Client: The target is a STAS domain-containing protein from Aliamphritea. What chemical problem does the site pose?

Consultant: An antibody Fv must cover a largely helical, hydrophobic patch while accommodating the charged and polar groups around it. All structures and binding effects here are computed predictions, not measurements.

Client: The target sequence is: MAPFSCKPEAPDTLLLSGDLIFATAEHARQVTEARLAERTGRVVMDFSEISRVDSSALAFWLSCQRLAERNSLSLEAYNFPDEMVQMAELVGLSSSRIWK

The starting Fv is: VH: QVQLPESGPRLVKPSETLSLTCSVSGESITNTKYLWTWIRQHPGKGLEWIGNIFFLNLFSYSPSLKTRLTISIDTSKNQFYLRLNSATAADTAVYYCARAIFFPTPSGKPYAIIDVWGQGTTVTVSS VL: DIVMTQSPLSLPVTPGEPASISCRSSQSFRRSNGNTSLDWYLQKPGQSPQLLIYLVSNRASGVPDRFSGSGSGTYFTLKISRVEAEDVGVYYCMQRSRSSNTFGQGTKVEIK

Here is the predicted structure of the unmutated complex.
């Protein structure tokens, strides 16, 4: 299990690293929402260093989107994991909020 | 052991709203392993998928029903709901709530299957 | 929508004999990851449906090995190598595409 981290890597970018699975998801949500709460405007969440995901990663992303809506952030995902796209498709692909 | 009893009115008048509740026991509706589903079975006919909902309101609806359909979750009651507006006789069916589970297949690609079904409740739309 | 057409719709069987049910889709429905999301369910009399086969050919937990699934493209088959009395009920195929989920009409299997 690789520990999750969320770090600023550019003015509008948060780099996500490690595992985003059931065991790490609550911690991942807490630290990432804290980072989002500090920001305004456009925020890019970069998943390029995420290693493993399960369906808790989908819930993690949805939580981030809800916070972004409450705080009027423009949240975008870069390098969104294929497995997360596939799980979102199993629910409902028509939701543009999953990976845009 | 997980159970998914359906409840709601058994008789609905035409043009009224068909409303059902699925009460989830033995498992939390907020558990992100699961996808919550409504399916119906028409008299003398087969199964029809109605829609899915995932925790935090990610949902998908049958194209034929979507203009009349709402599926929702109440996490405090551990329940999810079906509302189908403007009911007609064609909506007469046995309604099942169900649970689907996400899992990695042997190739590592994710999938979901329906692993728990409710007992079903008959709703008749008739004057 | 993707239409799933089962054949036959009624299948009288004799215990001990093989049975075969086909399911044909109106179009290909491979998922973006290459999987063919075709499942089979059995609804025994007076019961809720239960999963038999997922992703074309994988038996669900507890399903006897006399059940097998196969197929590709738009044509799929469920086979029972030796029918038993407990196998009666209605068999449904189901597709899970990105846009919708669709069941076949069902095949009623019953003892002659």
């Amino acid at each position: 299990m690789a520990p999750f981290s969320c770090k600023p890597e550019a003015p509008d970018t948060l780099l996500l690293s490690g595992d985003l699975i059931f065991a790490t998801a609550e911690h991942a949500r807490q630290v990432t929402e804290a980072r989002l709460a500090e920001r305004t405007g456009r925020v890019v969440m970069d998943f390029s260093e995420i290693s493993r995901v399960d369906s808790s990663a989908l819930a993690f992303w949805l939580s981030c989107q809800r916070l972004a809506e409450r705080n009027s952030l423009s949240l975008e995902a870069y390098n969104f994991p294929d497995e997360m796209v596939q799980m979102a498709e199993l629910v409902g692909l028509s939701s543009s909020r999953i990976w845009k | 052991q997980v159970q998914l009893p359906e409840s709601g009115p058994r008789l609905v008048k035409p043009s009224e709203t068909l409303s059902l509740t699925c009460s989830v026991s033995g498992e939390s509706i907020t558990n992100t392993k699961y996808l919550w589903t409504w399916i119906r079975q028409h008299p003398g006919k087969g199964l029809e998928w109605i829609g899915n909902i995932f925790f935090l309101n990610l949902f998908s609806y049958s194209p034929s029903l979507k203009t009349r359909l709402t599926i929702s979750i109440d996490t405090s009651k551990n329940q999810f709901y079906l509302r189908l507006n403007s009911a007609t006789a064609a909506d007469t069916a046995v309604y099942y709530c169900a649970r689907a589970i996400f899992f990695p297949t042997p190739s590592g690609k994710p999938y979901a299957i329906i692993d728990v079904w409710g007992q079903g409740t008959t709703v008749t739309v008739s004057s | 929508d993707i239409v799933m057409t089962q054949s036959p719709l009624s299948l009288p069987v004799t215990p001990g004999e093989p049975a075969s049910i086909s399911c044909r889709s109106s179009q290909s429905f491979r998922r973006s990851n290459g999987n063919t999301s075709l499942d089979w369910y059995l609804q025994k009399p007076g019961q809720s449906p239960q999963l038999l086969i997922y992703l074309v050919s994988n038996r669900a937990s507890g399903v006897p090995d006399r059940f097998s699934g196969s197929g590709s493209g738009t044509y799929f088959t469920l086979k029972i190598s030796r029918v038993e009395a407990e196998d009666v009920g209605v068999y449904y195929c189901m597709q899970r595409s990105r846009s919708s989920n669709t069941f076949g009409q069902g095949t009623k299997v019953e003892i002659k």

Consultant: Numbering runs sequentially along each chain. HC and LC mark the binder's heavy and light chains; unlabelled residues are the target's.

Client: For the first trial, is HC p.Leu58Arg/p.Phe59Arg/p.Pro104Met worth making?

Consultant: Probably, yes: a gain is predicted, making this the running best. In CDR-H2, HC Arg58 keeps Val91 and trades Leu58, Leu62 and Ile98 for Leu93, while HC position 59 stays peripheral. In CDR-H3, HC Met104 newly reaches Glu83. No single change can take the credit.

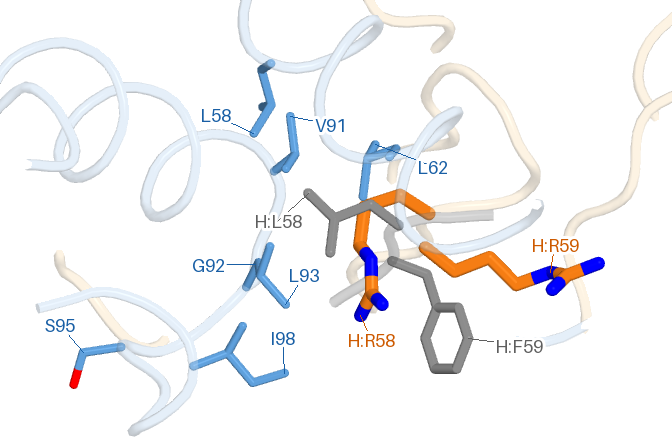
HC p.Leu58Arg/p.Phe59Arg near Leu62, Val91 and Leu93, with old side chains gray, new ones orange and target residues blue. Here and below, any dashes link polar atoms that lie close in one sampled model; the discussion ignores those that don't recur across predictions.

Client: Suppose HC p.Phe55Met is introduced. What happens?

Consultant: Predicted binding weakens. The ring rests on Ala59; methionine also reaches Ser55, Leu58 and Leu62, but HC Phe54 loses both leucines. The flexible chain may be displacing its neighbour.

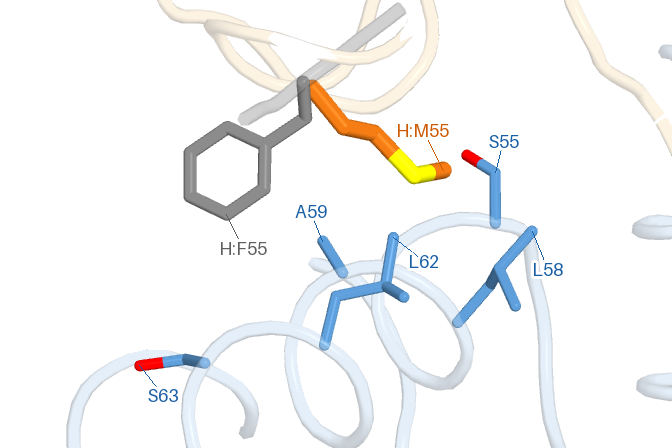
HC p.Phe55Met beside Ser55, Leu58, Ala59 and Leu62.

Client: Imagine only HC p.Ser60Gly differs from the running best. How does affinity compare?

Consultant: It is predicted to be comparable. Both residues merely graze Val91 and Gly92, so the hydroxyl seems to contribute little here.

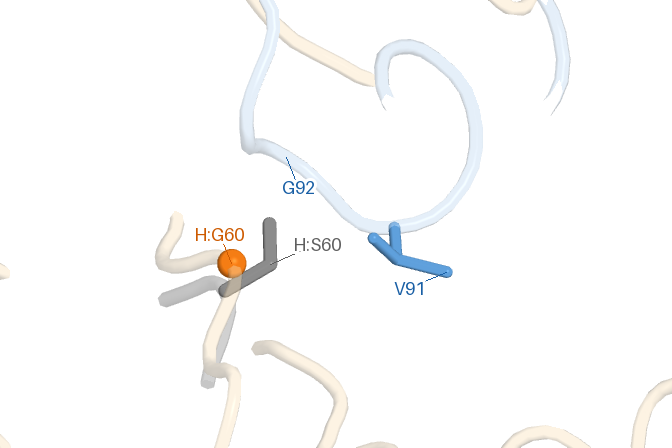
HC p.Ser60Gly near Val91 and Gly92.

Client: My colleague thinks HC p.Asn52Lys/p.Arg59Lys/p.Phe102Tyr binds more poorly. Is that true?

Consultant: Yes, far more poorly in the prediction, with no reliable binding arrangement. HC Phe102 normally sits against Ser55, Leu90 and Val91, while the other two hardly contact the target. A hydroxyl or charge may fit badly near those hydrophobic residues, but the cause is unresolved.

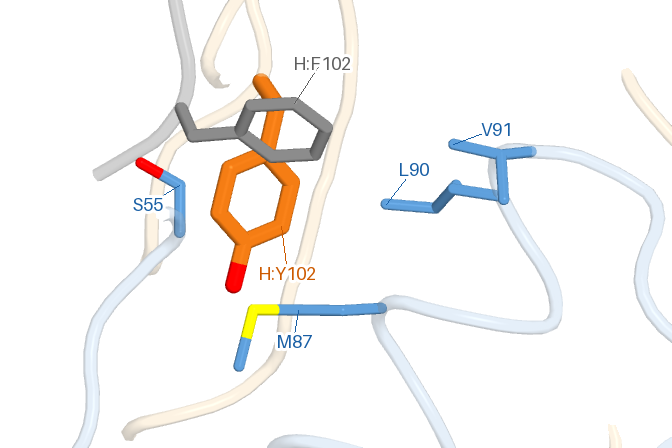
HC p.Phe102Tyr with Ser55, Met87, Leu90 and Val91.

Client: Is HC p.Lys33Ile, in CDR-H1, worth it?

Consultant: Probably not; binding is predicted to fall. Both side chains touch Phe22, and HC Thr32 even gains a hydrogen bond to Ser56, so the contacts don't explain the loss.

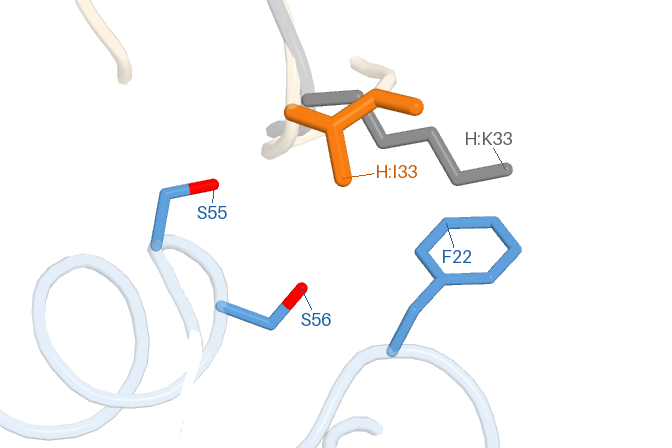
HC p.Lys33Ile beside Phe22.

Client: What would HC p.Ser60Asn/p.Gly108Arg do?

Consultant: Little change is expected. HC Asn60 settles closer against Val91 and Gly92, and HC Arg108 forms a salt bridge with Glu83. Exposed ion pairs often barely repay the cost of shedding water, which may apply here.

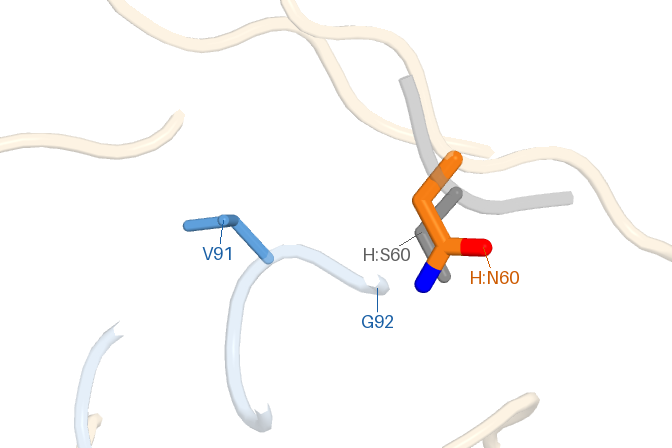
HC p.Ser60Asn near Val91 and Gly92.

Client: How would a version with LC p.Arg31Phe/p.Ser99Tyr compare?

Consultant: Predicted affinity is higher, and both changes carry forward. In CDR-L1, LC Arg31 gives up a salt bridge with Glu89 and a hydrogen bond to Gln86's backbone; phenylalanine lies across both residues and Leu90. HC Pro110 and LC Asn35 gain hydrogen bonds to Gln86. The ring plausibly helps, though LC Tyr99, without lasting target contact, could act indirectly.

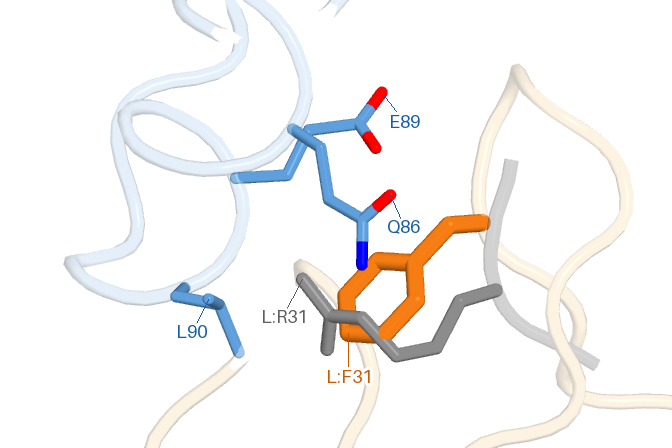
LC p.Arg31Phe beside Gln86, Glu89 and Leu90.

Client: Is my colleague right that HC p.Phe54Ile/p.Phe55Gly with LC p.Ser32Gly binds less well?

Consultant: Yes, a large loss is predicted, with no dependable pose. This removes the rings covering Leu58, Ala59, Leu62 and Val91, plus a hydroxyl at the hydrogen-bonded contact with Glu89. Any of these could matter.

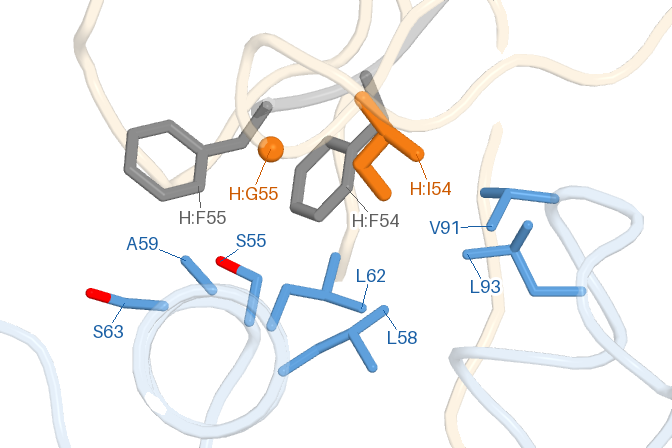
HC p.Phe54Ile/p.Phe55Gly with Leu58, Ala59, Leu62 and Val91.

Client: Would HC p.Leu56Phe be worthwhile?

Consultant: Probably not; modelled binding falls. Leucine touches Leu62, Ser63 and Arg66, whereas phenylalanine keeps only Arg66. A flat ring apparently fits this stretch of helix less well.

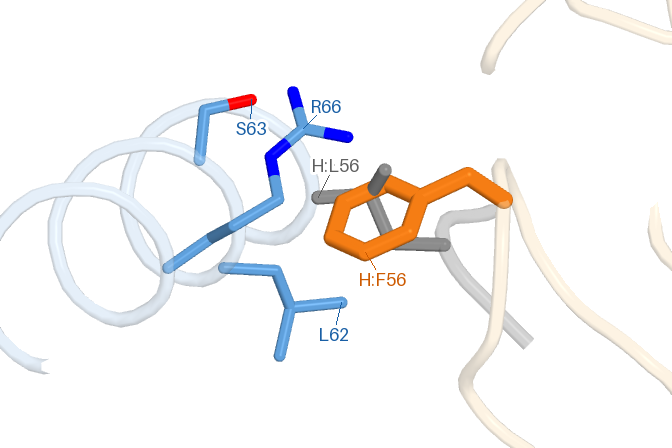
HC p.Leu56Phe beside Leu62, Ser63 and Arg66.

Client: Suppose we introduce HC p.Leu35Tyr, in CDR-H1?

Consultant: Predicted binding improves, giving a new running best. Either residue contacts Val91, but with tyrosine, HC Asn52 and HC Ser60 hydrogen-bond to the backbones of Val91 and Gly92, while HC Phe54 and HC Arg58 release Val91. The larger ring may reseat CDR-H2.

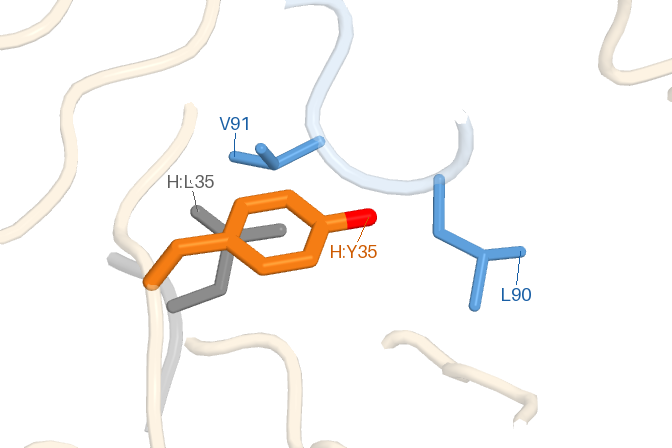
HC p.Leu35Tyr near Leu90 and Val91.

Client: Imagine HC p.Arg58Gly alone. How does it compare?

Consultant: Computed affinity is roughly unchanged. Arginine's contacts with Leu62 and Leu93 fade, but HC Phe54 picks up Ala59 and Val91, perhaps compensating. The arginine stays, though it looks dispensable.

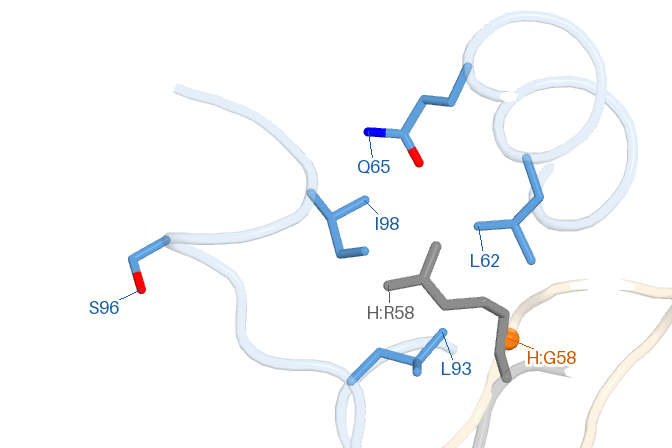
HC p.Arg58Gly near Leu62 and Leu93.

Client: My colleague expects HC p.Phe54Trp/p.Arg58Val to bind more poorly. Do you?

Consultant: Yes, the predicted drop is large. HC Trp54 keeps Leu58 but swaps Leu62 for Ser55, Ala59 and Val91, and HC Val58 only brushes the target. The hydrogen bonds to Val91 and Gly92 disappear. Tryptophan's bulk may shift the loop, though valine could share the blame.

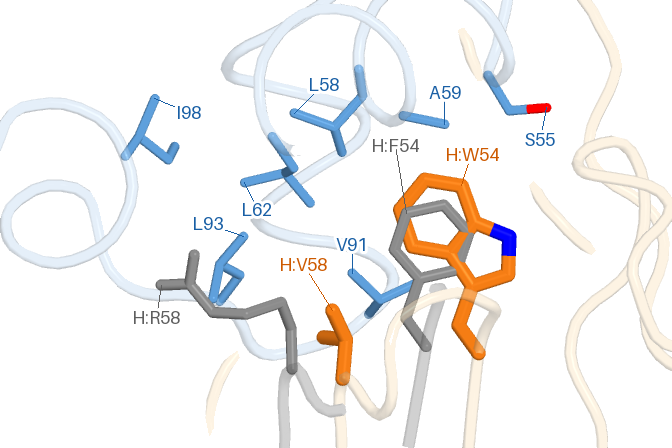
HC p.Phe54Trp/p.Arg58Val with Leu58, Leu62, Val91 and Leu93.

Client: Is HC p.Tyr35Leu/p.Arg58Ile with LC p.Phe31Arg worth it?

Consultant: Probably not; binding is predicted to fall sharply. HC Leu35 still touches Val91 and HC Ile58 exchanges Leu62 for Val91, but the bonds to Val91 and Gly92 go. LC Arg31 hydrogen-bonds to Glu89's backbone, without the ring's cover over Leu90. Undoing earlier changes probably explains much of this.

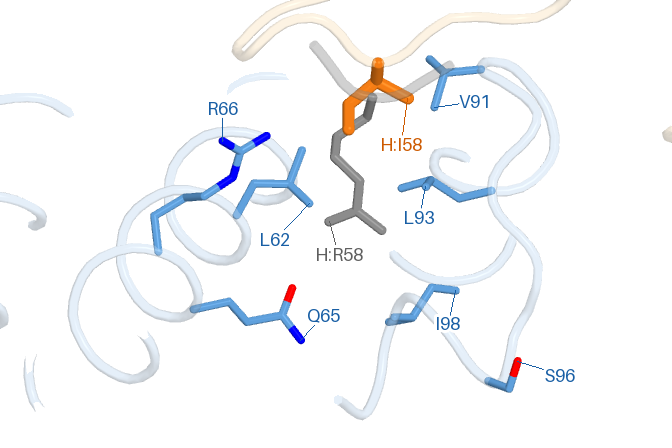
HC p.Arg58Ile near Leu62, Val91 and Leu93.

Client: What happens with HC p.Thr32Asp/p.Tyr35Leu/p.Tyr111Phe?

Consultant: Predicted binding weakens greatly. HC Asp32 retains the backbone hydrogen bond to Ser55, but brings a charge beside Ala59. HC Phe111 and HC Ala112 slip away from Leu90, and HC Asn52 loses its Val91 bond. These effects can't be separated.

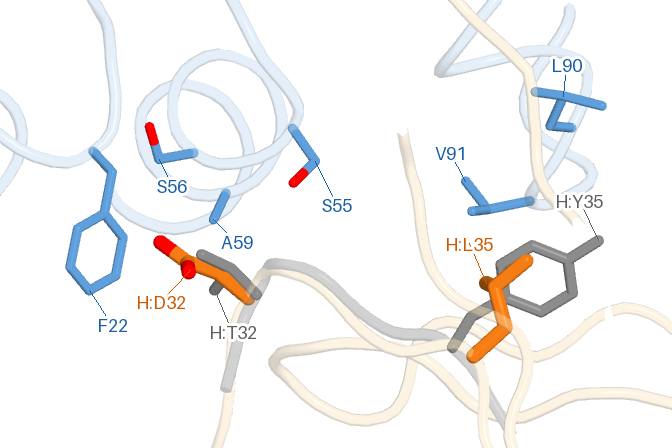
HC p.Thr32Asp/p.Tyr35Leu with Ser55, Ser56, Ala59 and Val91.

Client: How would HC p.Tyr35Leu/p.Ala112Val compare?

Consultant: Modelled affinity is much lower. The changed positions keep their partners, Val91 and Leu90 respectively, yet the bonds to Val91 and Gly92 vanish. Losing tyrosine probably costs, and valine may add crowding.

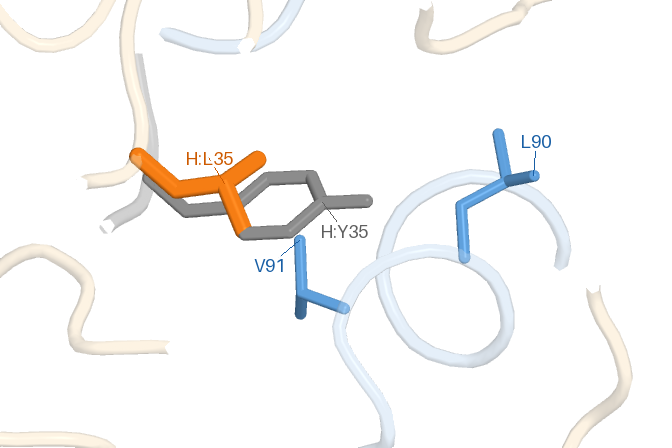
HC p.Tyr35Leu near Leu90 and Val91.

Client: Is it true that HC p.Tyr35Leu/p.Arg58Val binds more poorly?

Consultant: Yes, according to the prediction. HC Val58 adds Val91 to its contacts with Leu62 and Leu93, but HC Leu35 only skims Val91, and the same hydrogen bonds are lost. Extra hydrophobic contact nearby apparently can't replace the tyrosine.

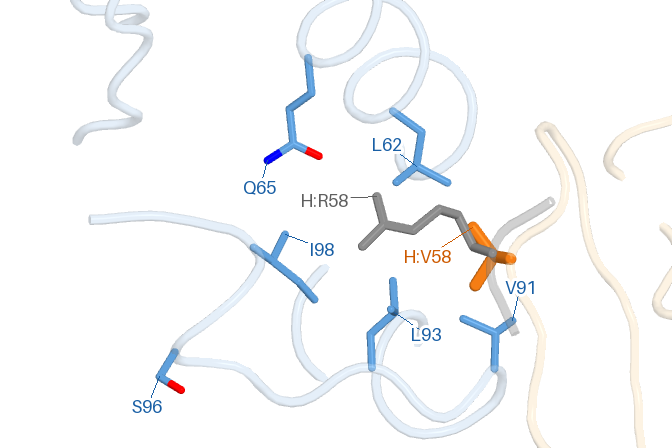
HC p.Arg58Val beside Leu62, Val91 and Leu93.

Client: Is HC p.Pro110Ala worth making?

Consultant: Not for binding; no change is expected. Alanine keeps proline's contacts with Glu83, Gln86 and Met87 and makes a backbone hydrogen bond to Gln86, so the ring seems unnecessary.

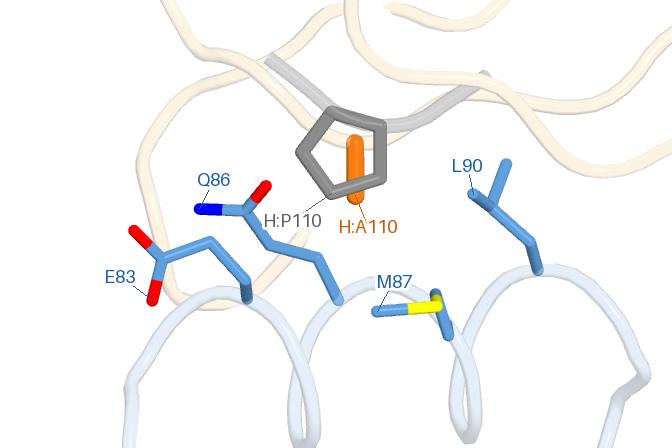
HC p.Pro110Ala beside Glu83, Gln86 and Met87.

Client: Suppose HC p.Phe54Ile/p.Tyr111Trp/p.Ala112Gln is introduced?

Consultant: Binding is predicted to weaken greatly. HC Ile54 leaves Leu58 and Leu62 for Val91, and HC Leu56 loses Leu62 and Arg66. HC Trp111 and HC Gln112 both hold Leu90, the glutamine also bonding to its backbone. That apparently fails to offset the loosened CDR-H2, and their bulk could itself hurt.

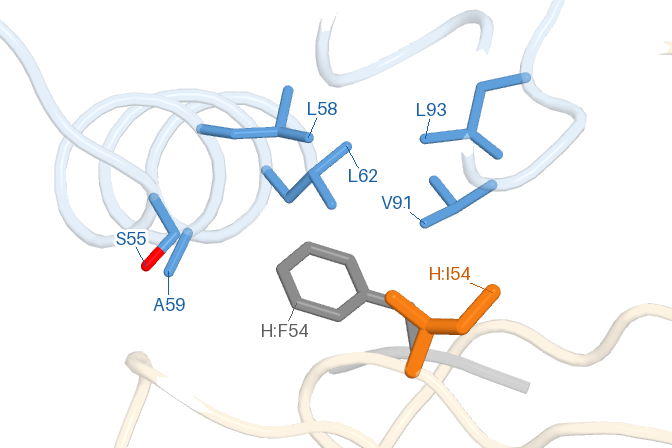
HC p.Phe54Ile with Leu58, Leu62 and Val91.

Client: Which design is best overall?

Consultant: The one carrying HC p.Leu35Tyr/p.Leu58Arg/p.Phe59Arg/p.Pro104Met and LC p.Arg31Phe/p.Ser99Tyr. It is predicted to bind far better than the start, with a confidently modelled interface.

Its sequence is: VH: QVQLPESGPRLVKPSETLSLTCSVSGESITNTKYYWTWIRQHPGKGLEWIGNIFFLNRRSYSPSLKTRLTISIDTSKNQFYLRLNSATAADTAVYYCARAIFFMTPSGKPYAIIDVWGQGTTVTVSS VL: DIVMTQSPLSLPVTPGEPASISCRSSQSFRFSNGNTSLDWYLQKPGQSPQLLIYLVSNRASGVPDRFSGSGSGTYFTLKISRVEAEDVGVYYCMQRSRYSNTFGQGTKVEIK

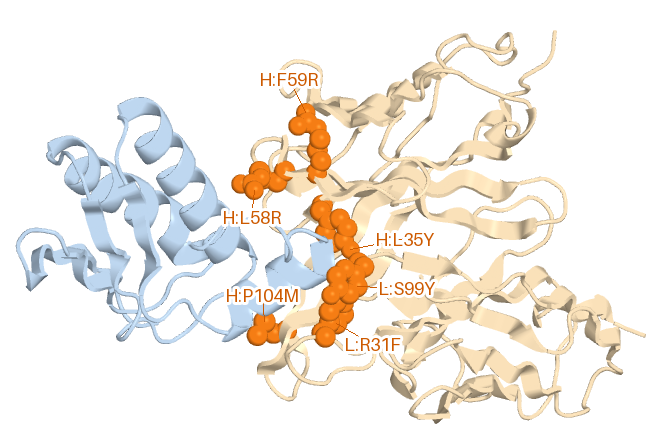
The final complex, with the target pale blue, the binder pale orange and changed side chains as orange spheres.

Client: So what does this target want?

Consultant: The predictions favor aromatic cover over its hydrophobic patch: HC Tyr35 and HC Phe102 at Val91, HC Phe54 and HC Phe55 along Leu58, Ala59 and Leu62, and HC Tyr111 and LC Phe31 at Leu90. Only HC Tyr35 and HC Phe55 are supported by single changes. They also favor HC Leu56 against Leu62 and Arg66, and HC Lys33 by Phe22. Small polar residues complete the interface, with HC Asn52 bonding to Val91's backbone, LC Ser32 to Glu89 and LC Asn33 to Gln86.

HC positions 58, 60 and 110 tolerate smaller residues, and an added salt bridge to Glu83 shows no evident benefit. The predictions argue against HC Leu35, HC Ile33, HC Met55 and HC Phe56 and, less certainly because other changes come with them, against replacing HC Phe54 or enlarging HC Ala112.